Client: How can a binder grip a surface that mixes oily and aromatic side chains with charges and polar loops? My target is the C4-type zinc ribbon domain-containing protein from a Marinimicrobia bacterium, and my design is a 92-residue minibinder.

Target: MQESSEEKKQLEEERQSQLTGIDSAILSEYERIYEARNGMSVVALEGSGCGACGGFVPPQIVSELKANKGPHRCESCGRFLYFDSE

Starting binder: QRERRRRIDREFDRLAERFARRIAESDEDASPESFGLQAIGRGLRVARRHGASPSRAELAERAAIDALAAPRERLPARIRFALRLIRREVLQ

Structure prediction before any mutation:
């Protein structure tokens, strides 16, 4: 089955019609970070540090990221953090 | 390069299935946003490994974040769609 440009286009059109249901605070934060950080707004945790800037991530936040509790942002650079369990 | 495309398709499909299982097995207090952001990060890592340019990766990241915010779909379906958008940038 070819997942075509038409399927992507259709899904994008459905998303636009439903953008009023988006959590606007999260979307606004992402757009600000995207502009400020040239598109590297989602980065992996590297040990107890941010994978982009190296900023320290408190142990409580590391534990929450590992438990899929979030979202959390790096306090130094503002990027969204995730724990790469692989 | 149909063989390459199939390998990339399978890699993204396995990733989507893994997240669907993790969500089904997760605690009630687990964050949908945490799973979504993790899926995007993993998908972008796959895309870079397969040669996606930085500018294509940035567009895919933007589209994938928007896809996670579609509240009418269940989270695994939103993640699958976000990963398909990232996959498309690799295959161009």
């Amino acid at each position: 089955m070819q997942e075509s440009s038409e399927e992507k286009k259709q899904l994008e059109e459905e998303r636009q019609s439903q953008l009023t249901g988006i959590d606007s605070a999260i979307l606004s934060e992402y757009e600000r970070i995207y502009e400020a950080r040239n598109g590297m707004s989602v980065v992996a945790l590297e040990g107890s540090g941010c994978g982009a800037c190296g900023g320290f991530v408190p142990p409580q936040i590391v534990s929450e990221l590992k438990a899929n509790k979030g979202p959390h942002r790096c306090e130094s650079c503002g990027r969204f953090l995730y724990f790469d369990s692989e | 390069q149909r063989e390459r495309r199939r390998r990339i398709d399978r890699e993204f499909d396995r990733l989507a299935e893994r997240f669907a299982r993790r969500i089904a097995e997760s605690d009630e207090d687990a964050s949908p946003e945490s799973f979504g952001l993790q899926a995007i990060g993993r998908g972008l890592r796959v895309a870079r490994r397969h040669g996606a340019s930085p500018s294509r990766a940035e567009l895919a990241e933007r589209a994938a974040i928007d896809a996670l915010a579609a509240p009418r779909e269940r989270l695994p379906a939103r993640i699958r769609f976000a990963l398909r958008l990232i996959r498309r940038e690799v295959l161009q």

Consultant: It must cover nonpolar patches without stranding polar groups. The structures and binding effects here, however plausible, are computed rather than measured. Each mutant faces the reference, the best design so far.

Client: Binder arginine 18 to lysine, with phenylalanine 35 to tyrosine: good idea or bad? Arg18 pairs with target Glu86, and Phe35 rests on target Asn68.

Consultant: Neither; predicted binding holds steady, so the reference stays. The pose shifts, Lys18 keeps the salt bridge, and Tyr35 adds a hydrogen bond to Asn68. Lost packing elsewhere may offset that.

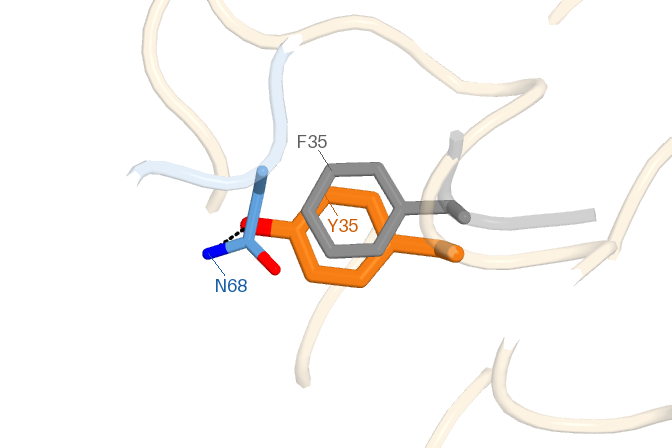
Phenylalanine 35 to tyrosine beside target Asn68, with the old side chain gray, the new orange and the target blue. Each close-up shows one of several predicted models, with close polar atoms joined by dashes; only those that persist from model to model count as bonds in the text.

Client: Suppose we introduce glutamate 61 to tyrosine and arginine 72 to asparagine. Glu61 touches target Tyr30 and hydrogen-bonds to the Ser41 and Val42 backbone; Arg72 has no lasting contact.

Consultant: Predicted binding weakens, so both are dropped. No reliable pose emerges. A bulky ring may not fit the carboxylate's niche, but either swap could be responsible.

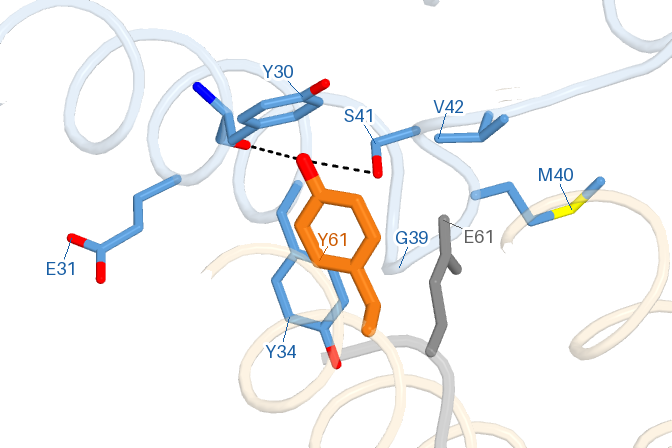
Glutamate 61 to tyrosine near target Tyr30, Ser41 and Val42.

Client: Rate serine 34 to lysine as positive, negative or null. Ser34 sits against target Asn68.

Consultant: Negative, most likely, and it is dropped. The modelled placement is uncertain; perhaps lysine is too long here.

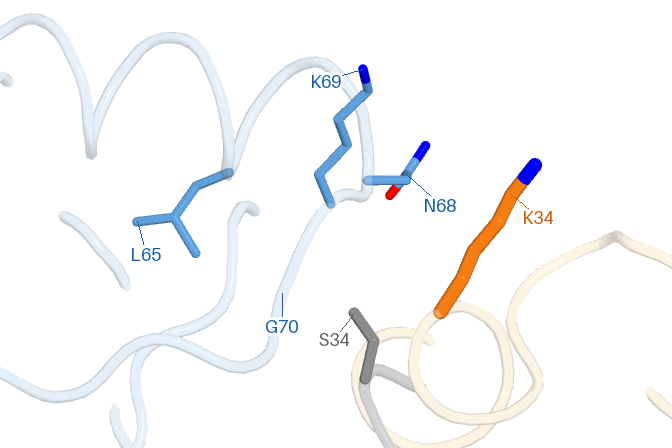
Serine 34 to lysine near target Asn68 and Lys69.

Client: Does arginine 42 to lysine leave affinity intact? Arg42 pairs with target Asp84 and touches Glu86.

Consultant: Yes, predicted affinity is intact, and the reference stays. In a shifted pose, Lys42 keeps the salt bridge but leaves Glu86, suggesting arginine itself is dispensable.

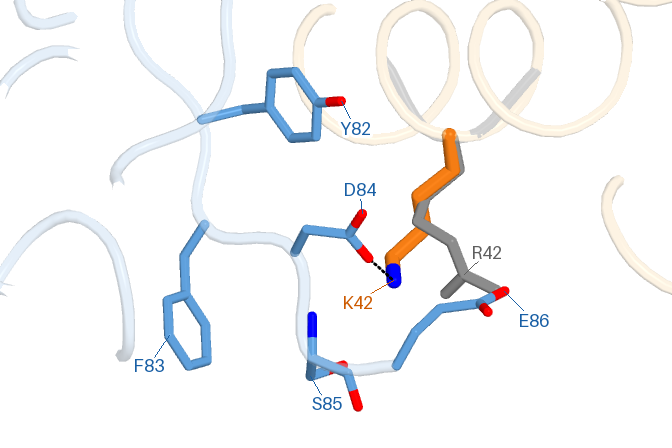
Arginine 42 to lysine near target Asp84 and Glu86, with the old binder overlaid on the new pose.

Client: What's the likely effect of glutamate 33 to methionine with alanine 69 to asparagine? Glu33 lies against target Ile26 and Pro71, and Ala69 against Ile22.

Consultant: Likely no real change, and neither is kept. The pose is too uncertain to interpret.

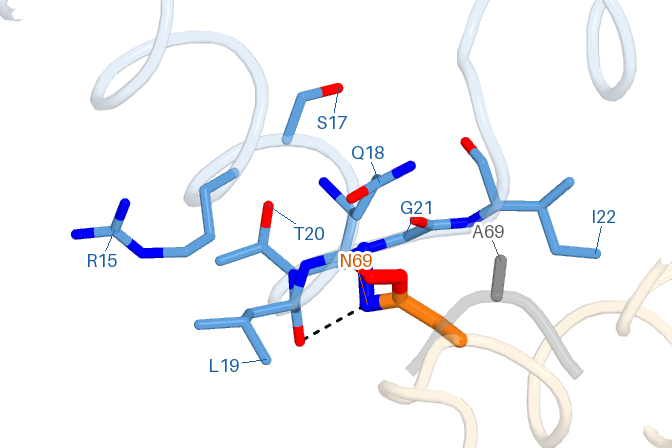
Alanine 69 to asparagine near target Leu19, Gly21 and Ile22.

Client: Isoleucine 65 to glycine: good idea or bad? Ile65 leans on target Tyr30.

Consultant: Good idea; predicted affinity rises, making this the reference. Gly65 only grazes Leu27 and Tyr30, but the binder resettles. Its Leu37 reaches target Pro71, Arg42 reaches Tyr82 and Glu61 reaches Tyr34, while Arg62 loses Tyr30 and Glu31. Removing bulk may permit a better overall fit.

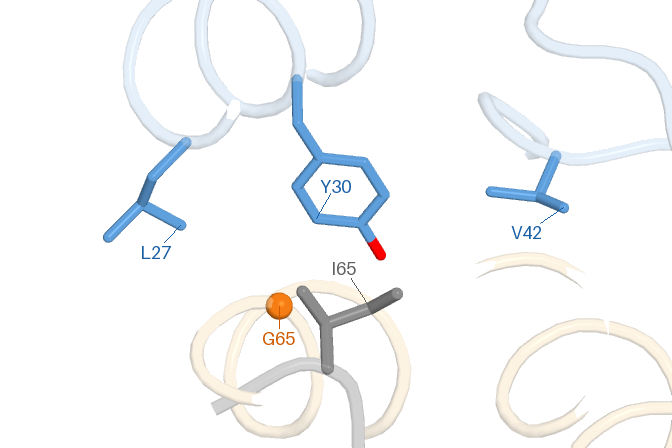
Isoleucine 65 to glycine near target Leu27, Tyr30 and Val42.

Client: Suppose we introduce leucine 59 to arginine. Leu59 just brushes target Tyr34.

Consultant: Probably little change in binding, so the reference stays. Arginine is equally peripheral, which may explain it.

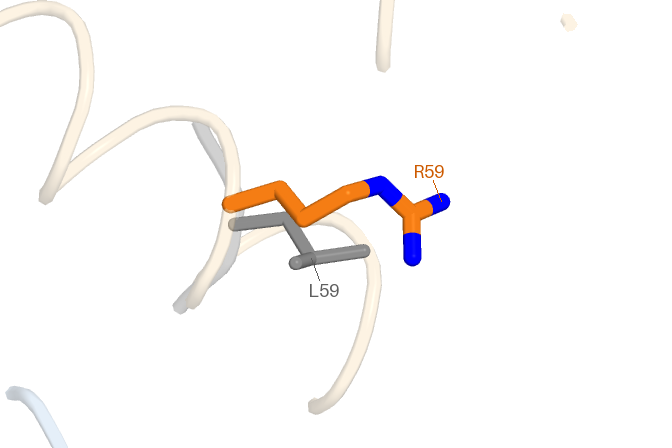
Leucine 59 to arginine, with the old binder overlaid on the new pose and no target residue close enough to draw.

Client: How would you rate alanine 30 to leucine? This loop residue skims target Asn68.

Consultant: Negative, most likely, so alanine stays. Leu30 finds no stable partner, and contacts elsewhere are traded, including binder Arg42's packing against target Tyr82. The cause is unclear.

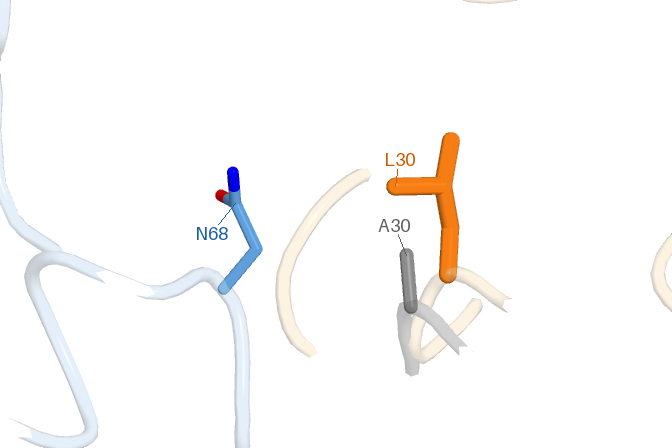
Alanine 30 to leucine beside target Asn68.

Client: Do arginine 42 to glutamate and glutamate 58 to glutamine leave affinity intact? Arg42 pairs with target Asp84 and touches Tyr82 and Glu86. Glu58 contacts Tyr34, Asn38 and Gly39.

Consultant: Predicted affinity actually increases, and both enter the reference. Glu42 hydrogen-bonds to the backbone and side chain of Ser85, while Gln58 gains a hydrogen bond to the Asn38 backbone. These may outweigh the repulsion between Glu42 and Asp84, though neither swap can be credited separately.

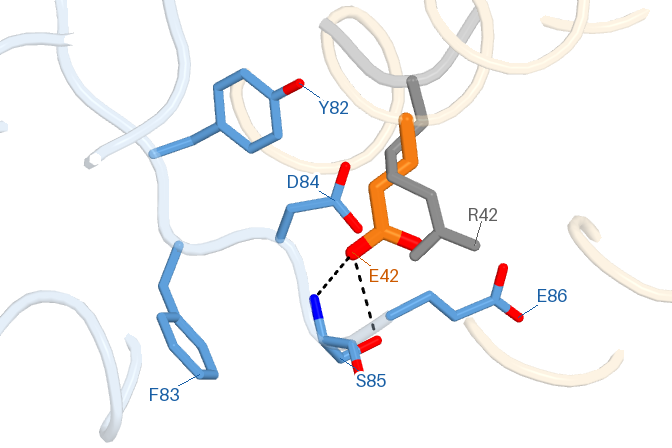
Arginine 42 to glutamate near target Tyr82, Asp84 and Ser85.

Client: What's the likely effect of aspartate 66 to tyrosine? Asp66 forms a salt bridge with target Arg15.

Consultant: Likely a gain in binding, giving a new reference. Tyr66 settles against target Leu19. Covering that hydrophobic side chain plausibly pays more than an ion pair competing with water.

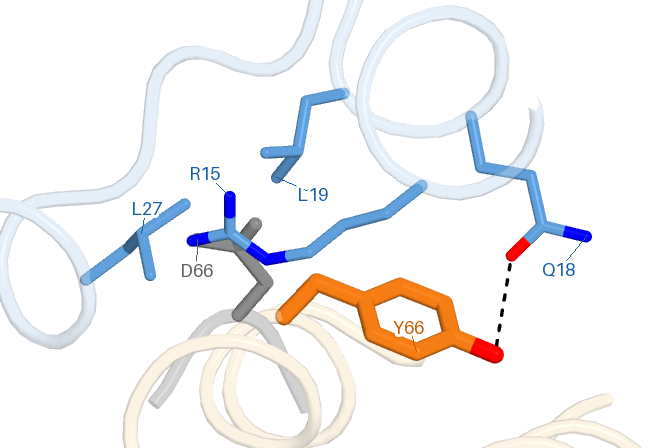
Aspartate 66 to tyrosine near target Arg15 and Leu19.

Client: Phenylalanine 12 to leucine, with glutamate 61 to leucine: good idea or bad? Phe12 has no regular target partner. Glu61 touches target Tyr34 and hydrogen-bonds to Tyr30 and the Ser41 and Val42 backbone.

Consultant: Bad idea; predicted binding drops sharply, and both are discarded. Leu61 retains only the Tyr34 contact, and Leu12 stays off the interface. Leucine's side chain cannot accept backbone hydrogen bonds, a plausible cause, though losing Phe12 could also disturb the binder's fold.

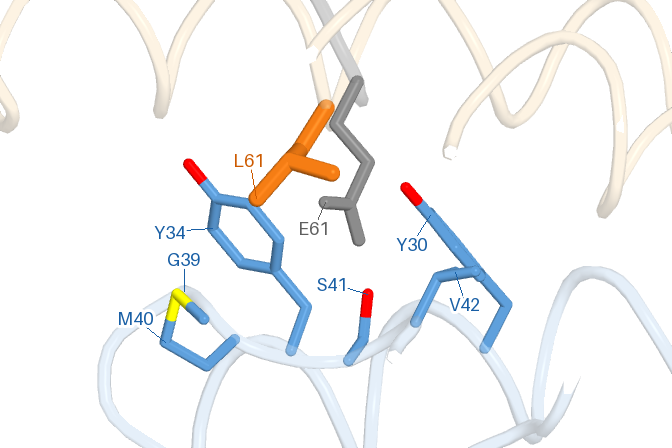
Glutamate 61 to leucine near target Tyr30, Tyr34, Ser41 and Val42.

Client: Suppose we introduce arginine 72 to aspartate, where the arginine makes no persistent target contact.

Consultant: Binding would probably weaken, so arginine stays. Asp72 also lacks a partner, but the pose moves: binder Leu37 and Leu68 lose target Pro71 and Tyr30, while Tyr66 gains Glu31. The effect seems indirect, and may also have contributed to the earlier Asn72 mutant's decline.

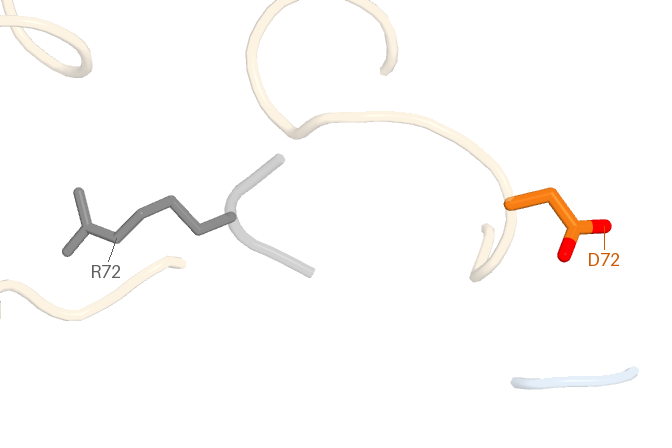
Arginine 72 to aspartate, with the old binder overlaid on the new pose and no target residue within drawing range.

Client: Rate serine 34 to leucine. Ser34 now hydrogen-bonds to target Asn68 and touches Gly70.

Consultant: Strongly negative in the predictions, and it is dropped. Leu34 reaches target Leu65, Asn68, Lys69 and Tyr82, but serine's hydrogen bond disappears, as do those from binder Gln38 and Glu42 to the Phe83 and Ser85 backbone. As with lysine, bulk may pry the surfaces apart.

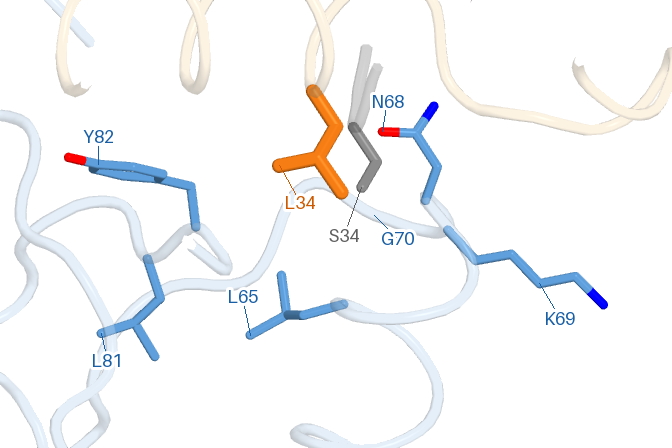
Serine 34 to leucine near target Leu65, Asn68, Lys69 and Tyr82.

Client: Does phenylalanine 81 to histidine leave affinity intact? Phe81 lies on target Leu11, Glu14 and Gln18.

Consultant: Yes, as modelled, and the reference stays. His81 only grazes Glu14 and Gln18. New contacts, from binder Arg45 to target Glu86 and from Leu85 to Arg15, may compensate.

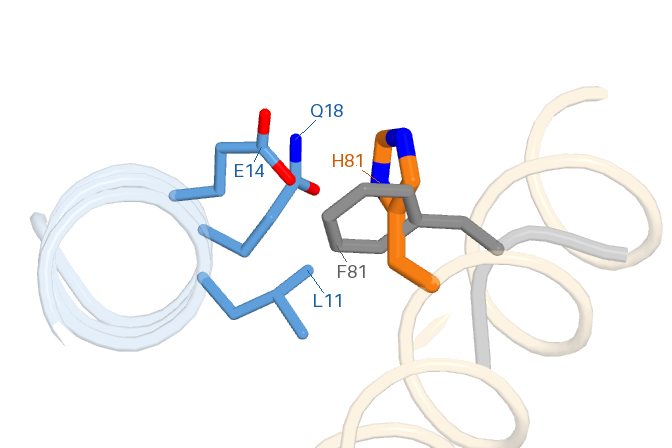
Phenylalanine 81 to histidine near target Leu11, Glu14 and Gln18.

Client: What's the likely effect of glycine 36 to alanine with leucine 59 to arginine? Gly36 has no steady target partner, and Leu59 brushes target Tyr34.

Consultant: Likely a gain, and both join the reference. Contacts are essentially unchanged. Arg59 alone was neutral in an earlier background, which hints that Ala36 helps, perhaps by steadying its helix.

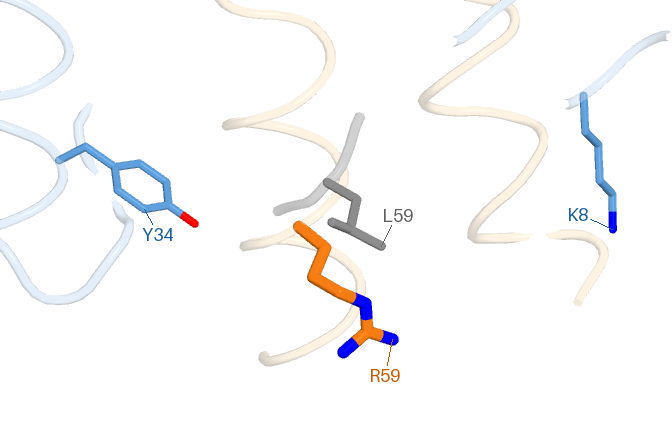
Leucine 59 to arginine near target Lys8 and Tyr34.

Client: Alanine 52 to valine, with alanine 77 to leucine: good idea or bad? Neither alanine consistently touches the target.

Consultant: Good idea; predicted affinity rises, and both are kept. They remain off the interface, yet binder Leu37 and Ile40 gain target Tyr30, and Glu61 gains Met40. Some contacts vanish, including a hydrogen bond from Glu61 to Tyr30. Altered packing within the binder may be responsible.

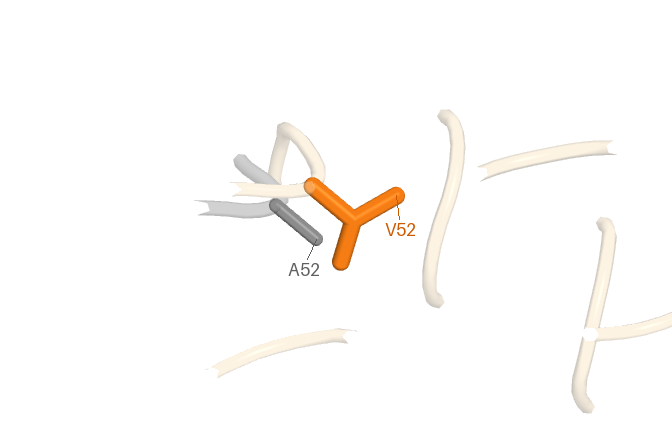
Alanine 52 to valine, with no target residue near enough to show.

Client: Which design comes out best?

Consultant: That last mutant, predicted to bind far better than the start, with a confidently modelled interface. It carries Ala36, Glu42, Val52, Gln58, Arg59, Gly65, Tyr66 and Leu77.

Final binder: QRERRRRIDREFDRLAERFARRIAESDEDASPESFALQAIGEGLRVARRHGVSPSRAQRAERAAGYALAAPRERLPLRIRFALRLIRREVLQ

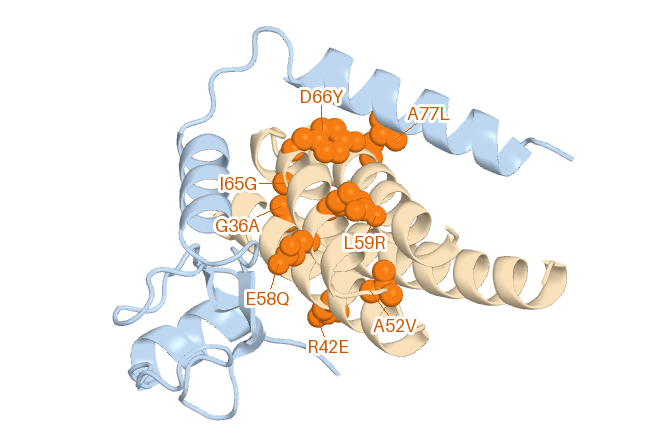
The final complex, with the target pale blue, the binder pale orange and side chains differing from the start as orange spheres.

Client: So what does this target want?

Consultant: The predictions favor polar anchors around hydrophobic packing. Binder Glu61 accepts hydrogen bonds from the target's Ser41 and Val42 backbone, while small Ser34 and Gln38 hold Asn68. Glu42 and Gln58, favored as a pair, engage Ser85 and Asn38.

For packing, binder Leu37, Ile40 and Leu68 gather around target Tyr30, with glycine preferred to isoleucine at nearby position 65. Tyr66 covers target Leu19, and Phe81 and Leu85 meet Leu11, although position 81 tolerates histidine. Binder Asp29, Arg45 and Arg62 form salt bridges with target Lys69, Asp84 and Glu31, but their value is untested.

The predictions disfavor bulk at binder positions 30 and 34, aspartate at 72 and, less certainly because other swaps came along, leucine or tyrosine at 61. They favor keeping Ala36, Val52 and Leu77, which may support the interface from within the binder.